Interviewer: The target is PTS sugar transporter subunit IIB from Erysipelotrichaceae: MRILLTCCMGMSTSLLVESMHQTAKKHHQEHQIWCIDQEQVEKEVQHCDVLLLGPQIRHTYKRLYKAYASFVPVIMIDAQAYGRLDGEMVLNQAMEAIRQYKENGNYLDFNEEEWKV

The starting design is a 78-residue minibinder: SREVLRFVRRVLRRMVREYYRVFGRDPREGRRLIRAIDEAERRGTRAGARVVRRFMRRFRDSPDMMFHLNVLLSLLEN

Co-folded model of the target and the binder:
């Protein structure tokens, strides 16, 4: 799975990504997990299966959700997991968000309109 | 507990190392902070909490660092 993280300071998010990679390796899972500055989201969001927002940029959630939720899940990282750099909890949060998004058809609803012609 | 203190120490070391790398601050300050973290692991939870509070004073102008530090302090005091 392709998991994209962003926050107001890349340091904290980069450290969380390291923790998530270690969890994936421990469980023999292969994921693409990376973080970017907020300014780069527009360029990178097309290449991810989920966009995770750090709790420090909670104020950007509505804007990013409005912009991108039609084709990727946009979720806030759990604040305690972020603060603890808990890679397992965040990875599980990301995987569940992707699963629910595919089952609920939000991304497919956009494509479904195009196909109904 | 000793396991919680070891965990907090690992997180603090990662935070200091990355902070210095990203913002190019005085490397001597970073080394002093890492030494304090390492010594706190050997002295117990009370010393660990004191080191976290020292970090909070140093980084009080960084909301992101303060976010992590508050969570880590809570782990040590609960």
């Amino acid at each position: 799975m392709r998991i994209l993280l962003t926050c107001c300071m890349g340091m904290s998010t980069s450290l969380l990504v390291e923790s998530m990679h270690q969890t994936a390796k421990k469980h023999h899972q292969e994921h693409q997990i990376w973080c970017i500055d907020q300014e780069q989201v527009e360029k990178e969001v097309q290449h991810c299966d989920v966009l995770l927002l750090g709790p420090q940029i909670r104020h950007t959630y509505k804007r990013l959700y409005k912009a991108y939720a039609s084709f990727v899940p946009v979720i806030m990282i759990d604040a305690q997991a972020y603060g603890r750099l808990d890679g397992e909890m965040v990875l599980n949060q990301a995987m569940e968000a992707i699963r629910q998004y595919k089952e609920n058809g939000n991304y497919l609803d956009f494509n479904e309109e195009e196909w109904k012609v | 507990s000793r396991e919680v203190l070891r965990f907090v120490r690992r997180v603090l070391r990662r935070m200091v190392r990355e902070y210095y790398r990203v913002f190019g601050r005085d490397p001597r300050e970073g080394r002093r902070l890492i030494r304090a973290i390492d010594e706190a692991e050997r002295r117990g939870t009370r010393a660990g909490a004191r080191v976290v509070r020292r970090f909070m004073r140093r980084f009080r102008d960084s909301p992101d660092m303060m976010f992590h530090l508050n969570v880590l302090l809570s782990l040590l005091e609960n």

Where do they meet?

Designer: Binder helices 1 and 4 cover a patch that includes the target's hydrophobic Met11, Leu15 and Leu85, polar Ser12 and Ser19, and charged Glu18 and Arg84. All structures and outcomes here are computed predictions about that interface, not measurements.

Interviewer: With the start as the reference, what does Asp64 to Val do in helix 4?

Designer: Predicted affinity decreases sharply. Asp64 lies against target Met9, and the valine variant cannot be placed reliably. The site may prefer a small polar group to a branched hydrocarbon.

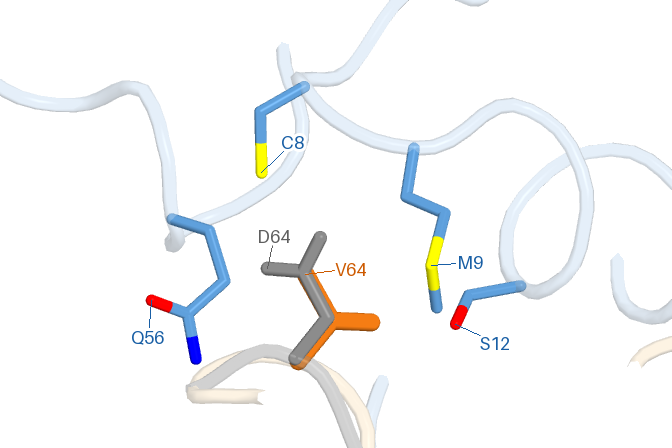
Asp64 to Val, overlaid on the earlier pose near target Met9 and Ser12, with the old side chain gray, the new orange and target residues blue. Only one of the repeated predictions is pictured each time, with dashes for its possible hydrogen bonds; the text follows the consensus of the predictions, so the two can differ.

Interviewer: And Arg14 to Ile, in helix 1?

Designer: Predicted affinity is lower. Arg14 forms a salt bridge with target Glu18 and hydrogen bonds to target Ser19 and the Leu15 backbone. Isoleucine can do neither, and its pose is uncertain, so this particular reference may depend on those bonds.

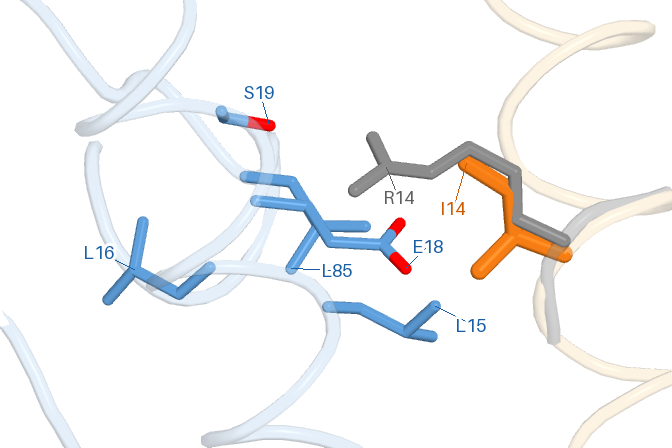
Arg14 to Ile, overlaid on the earlier pose near target Leu15, Glu18 and Ser19.

Interviewer: What about Arg14 to Lys with the binder's Glu18 to Asp?

Designer: The pair is far inferior by the score. Both charges are preserved, but shorter side chains may miss Arg14's partners and lose binder Glu18's packing against target Met11 and Leu15. No dependable pose emerges, and neither mutation can be blamed alone.

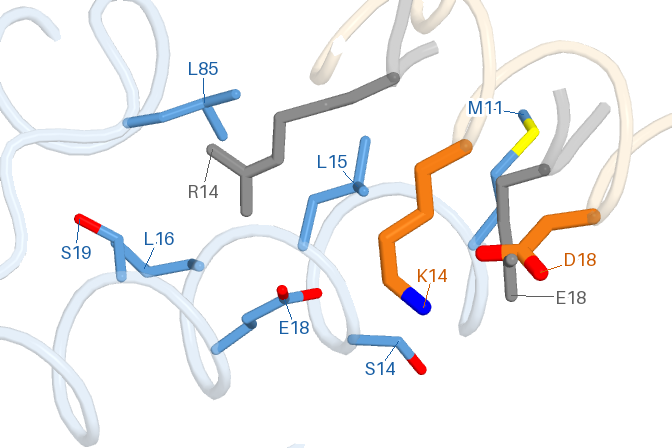
Arg14 to Lys and Glu18 to Asp, near target Met11, Leu15, Glu18 and Ser19.

Interviewer: How does Val22 to Glu fare, further along helix 1?

Designer: It is computed to be strongly unfavorable. Val22 has no consistent target contact and the variant's placement is unclear, so contacts don't explain the loss.

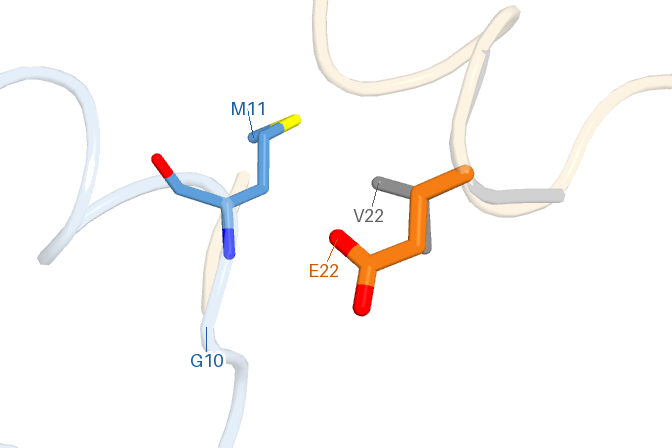
Val22 to Glu, overlaid on the earlier pose near target Gly10 and Met11.

Interviewer: And Met15 to Leu, in the same helix?

Designer: Predicted affinity increases greatly, making this the reference. Methionine only grazes target Met11 and Leu15, whereas leucine packs against target Leu85. Its branched, less flexible side chain probably sits better in this hydrophobic patch.

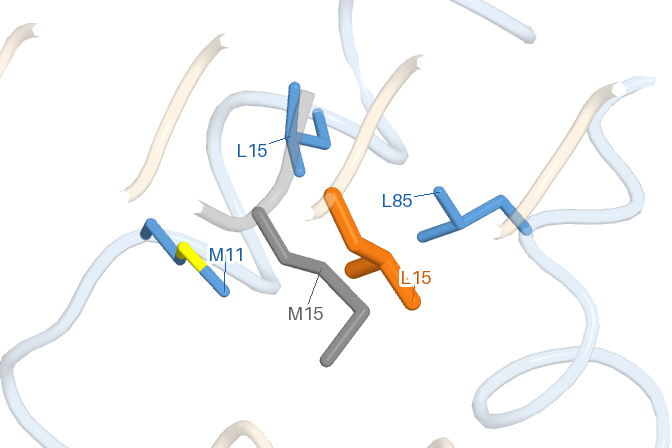
Met15 to Leu, among target Met11, Leu15 and Leu85.

Interviewer: What comes of His68 to Tyr with Val71 to Leu, in helix 4?

Designer: Predicted affinity is much lower. His68 hydrogen bonds to target Ser12 and the Gly83 backbone, while Val71 rests on target Gln80 and Gly83. The variant has no trustworthy pose. Larger side chains may crowd this close approach or break those bonds, though the round doesn't separate the mutations.

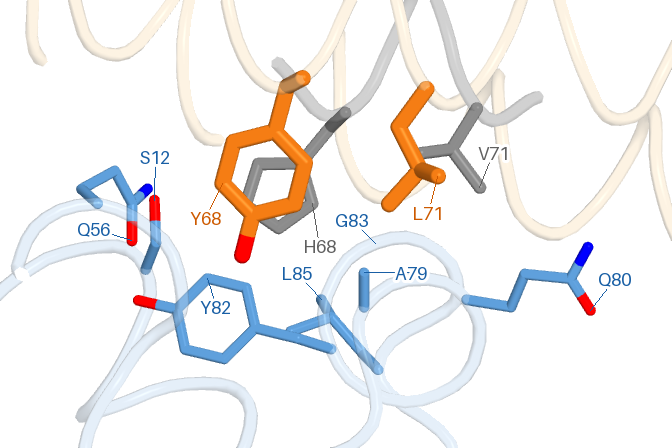
His68 to Tyr and Val71 to Leu, near target Ser12, Gln80 and Gly83.

Interviewer: What about Leu75 to Asp, toward that helix's end?

Designer: It is far superior by the score and joins Leu15 in the reference. Leucine simply lies against target Arg84. Aspartate keeps that contact and adds a salt bridge, so complementary charge is the likely reason. Binder Tyr19 also regains contact with target Met11.

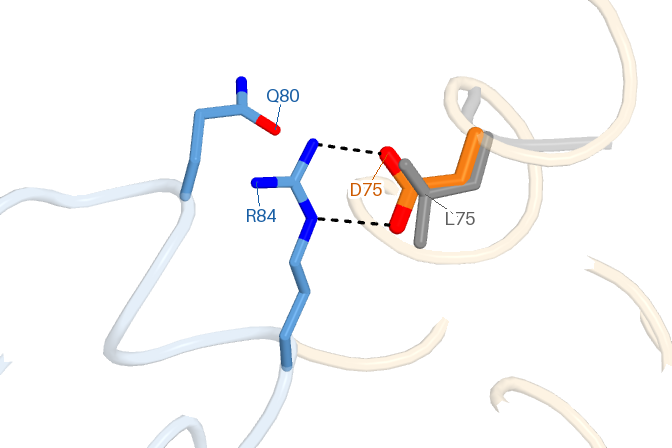
Leu75 to Asp, beside target Gln80 and Arg84.

Interviewer: And Arg25 to Gly, in a loop?

Designer: Predicted affinity is about the same, so the reference stays. Neither residue steadily touches the target, and Asp75's lost packing against target Arg84 has no evident cost.

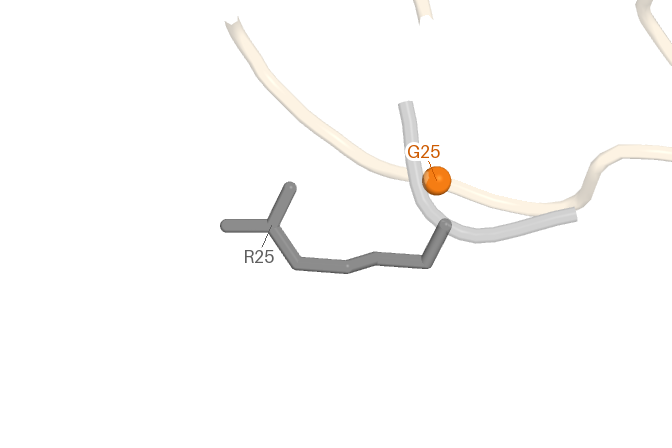
Arg25 to Gly, with no target residue close enough to draw.

Interviewer: What happens with Phe7 to Leu and Arg14 to Glu, both in helix 1?

Designer: The pair is computed to be roughly neutral and isn't kept. Leucine takes over phenylalanine's packing against target Arg84. Glu14 gives up arginine's polar bonds and only brushes target Leu15 and Leu85. Perhaps this stronger reference can spare those bonds, or the mutations offset each other.

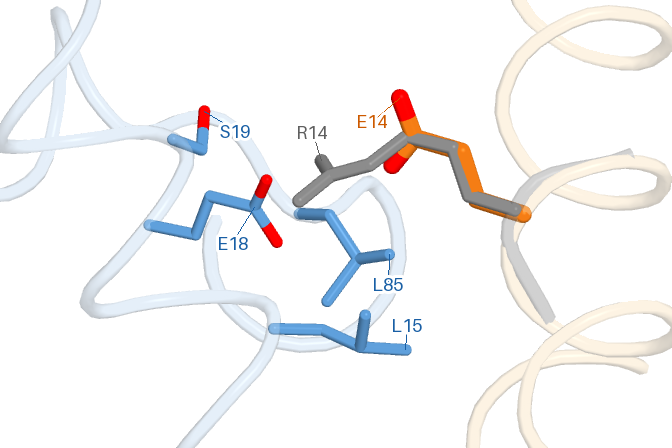
Arg14 to Glu, near target Leu15, Glu18, Ser19 and Leu85.

Interviewer: And Phe7 to Met, with Phe55 to Leu in helix 3?

Designer: Predicted affinity is higher, and both enter the reference. Met7 still meets target Arg84, while position 55 has no regular target contact before or after. Binder Leu72 now packs against Arg84, Asp75 keeps only its salt bridge there, and binder Leu15 loses contact with target Leu85. This suggests repacking, but neither mutation can take sole credit.

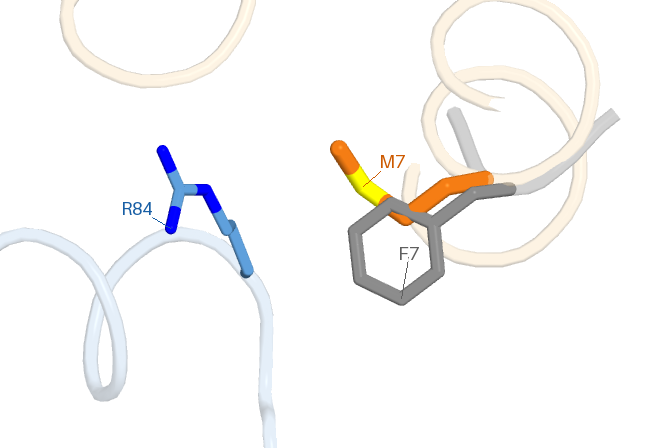
Phe7 to Met, beside target Arg84.

Interviewer: What does Asn70 to Glu do in helix 4?

Designer: Predicted affinity hardly moves, and asparagine stays. Neither side chain engages the target consistently, so the added charge apparently finds no partner.

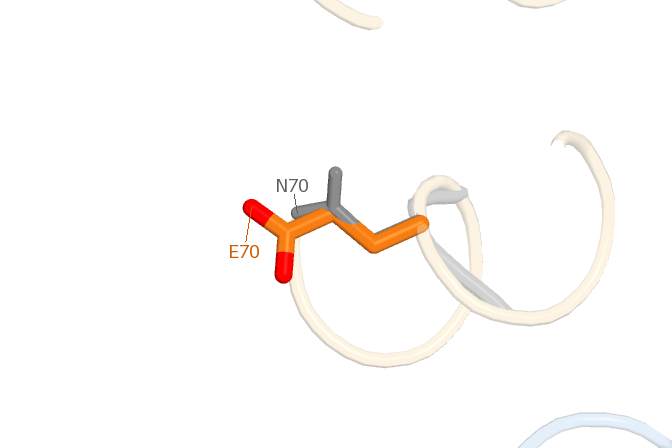
Asn70 to Glu, with no target residue near enough to show.

Interviewer: How about Met7 to Arg?

Designer: The two are about level by the score, so methionine remains. Arginine also packs against target Arg84, and Asp75 regains its packing there. Those contacts may offset the repulsion expected between neighboring positive charges.

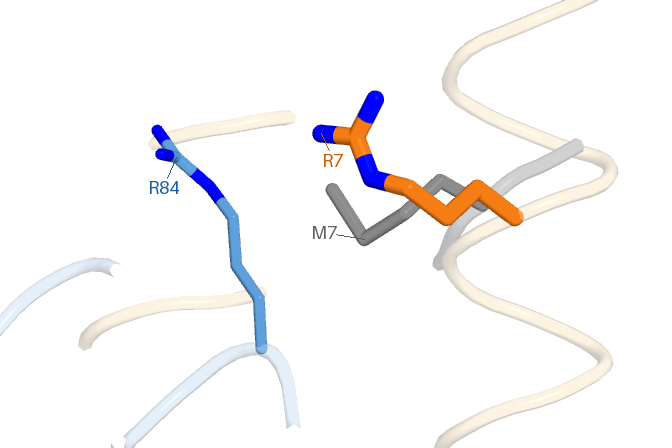
Met7 to Arg, beside target Arg84.

Interviewer: And the binder's Leu15 to Val?

Designer: Predicted affinity is similar, and leucine is retained. Both touch target Met11, suggesting that either branched hydrophobic residue serves. Binder Phe67, His68 and Leu72 lose packing against target Gln56, Tyr82 and Arg84, respectively, without a clear penalty.

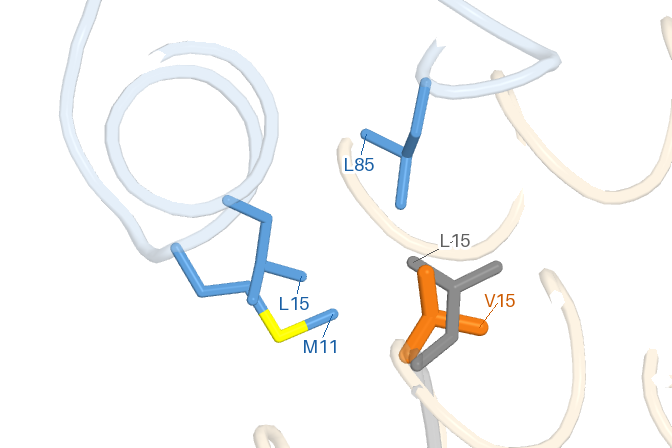
Leu15 to Val, among target Met11, Leu15 and Leu85.

Interviewer: This round pairs Arg14 to Ile with Asn70 to Asp. What follows?

Designer: Predicted affinity is essentially unchanged, and neither is kept. Isoleucine loses arginine's polar bonds but packs against target Leu15 and Leu85, while position 70 still lacks a steady contact. Isoleucine alone is unfavorable in the starting design, so the intervening mutations may make arginine dispensable, although Asp70 could contribute.

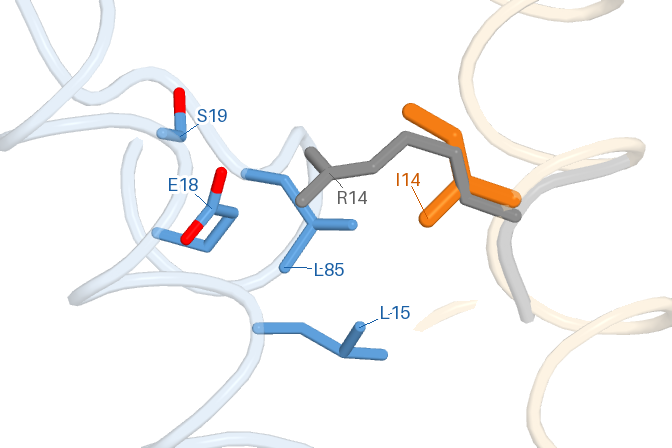
Arg14 to Ile, near target Leu15, Glu18, Ser19 and Leu85.

Interviewer: What about Val71 to Ile?

Designer: It is computed to be about neutral, leaving valine in place. Both rest on target Gln80 and Gly83, so the extra carbon seems to fit without adding much.

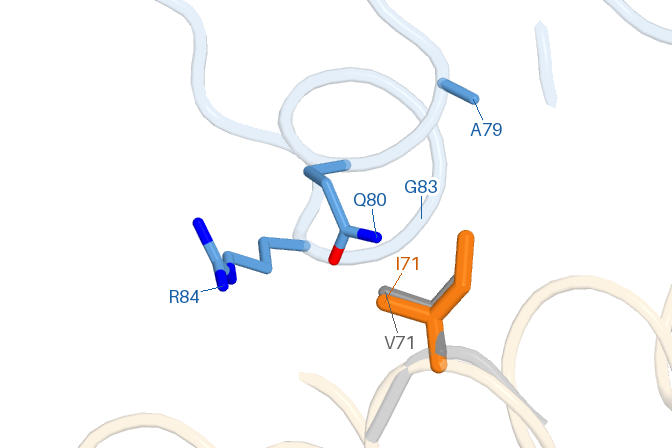
Val71 to Ile, near target Gln80 and Gly83.

Interviewer: And Tyr19 to Asp, in helix 1?

Designer: Predicted affinity holds roughly steady, and the reference stands. Aspartate touches target Met11 as tyrosine does, so the aromatic ring appears unnecessary.

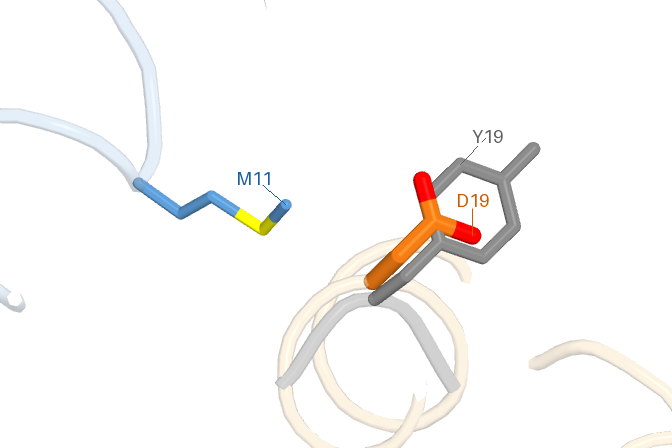
Tyr19 to Asp, beside target Met11.

Interviewer: Which design ranks best overall?

Designer: The one carrying Phe7 to Met, Met15 to Leu, Phe55 to Leu and Leu75 to Asp. Its interface is confidently modelled, and its predicted affinity is far higher than the start's: SREVLRMVRRVLRRLVREYYRVFGRDPREGRRLIRAIDEAERRGTRAGARVVRRLMRRFRDSPDMMFHLNVLLSDLEN

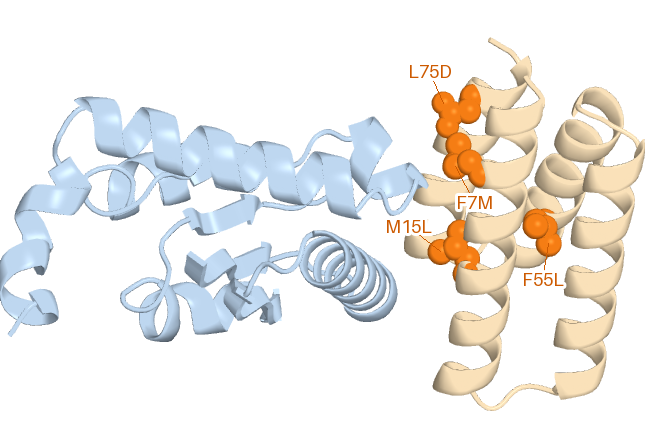
The final complex, with the target pale blue, the binder pale orange and side chains that differ from the start as orange spheres.

Interviewer: So what does this target want from a binder?

Designer: The predictions most clearly favor a branched hydrophobic residue at binder position 15, facing target Met11 and Leu85, and aspartate at 75, paired with target Arg84. They also favor Met7 and Leu55 together, though position 7 accepts varied side chains that pack against that arginine.

They support keeping Asp64 and His68, both hydrogen bonded to target Ser12 in the final model, and valine or isoleucine at 71. Binder Val11, Met65, Phe67 and Leu72 supply further packing, but no mutation tests them. Positions 19, 25 and 70 look tolerant, and Arg14 seems to matter mainly when the surrounding interface is weaker.

The changes the predictions disfavor most are valine at 64, glutamate at 22, the shortened Lys14 and Asp18 pair, and the enlarged Tyr68 and Leu71 pair.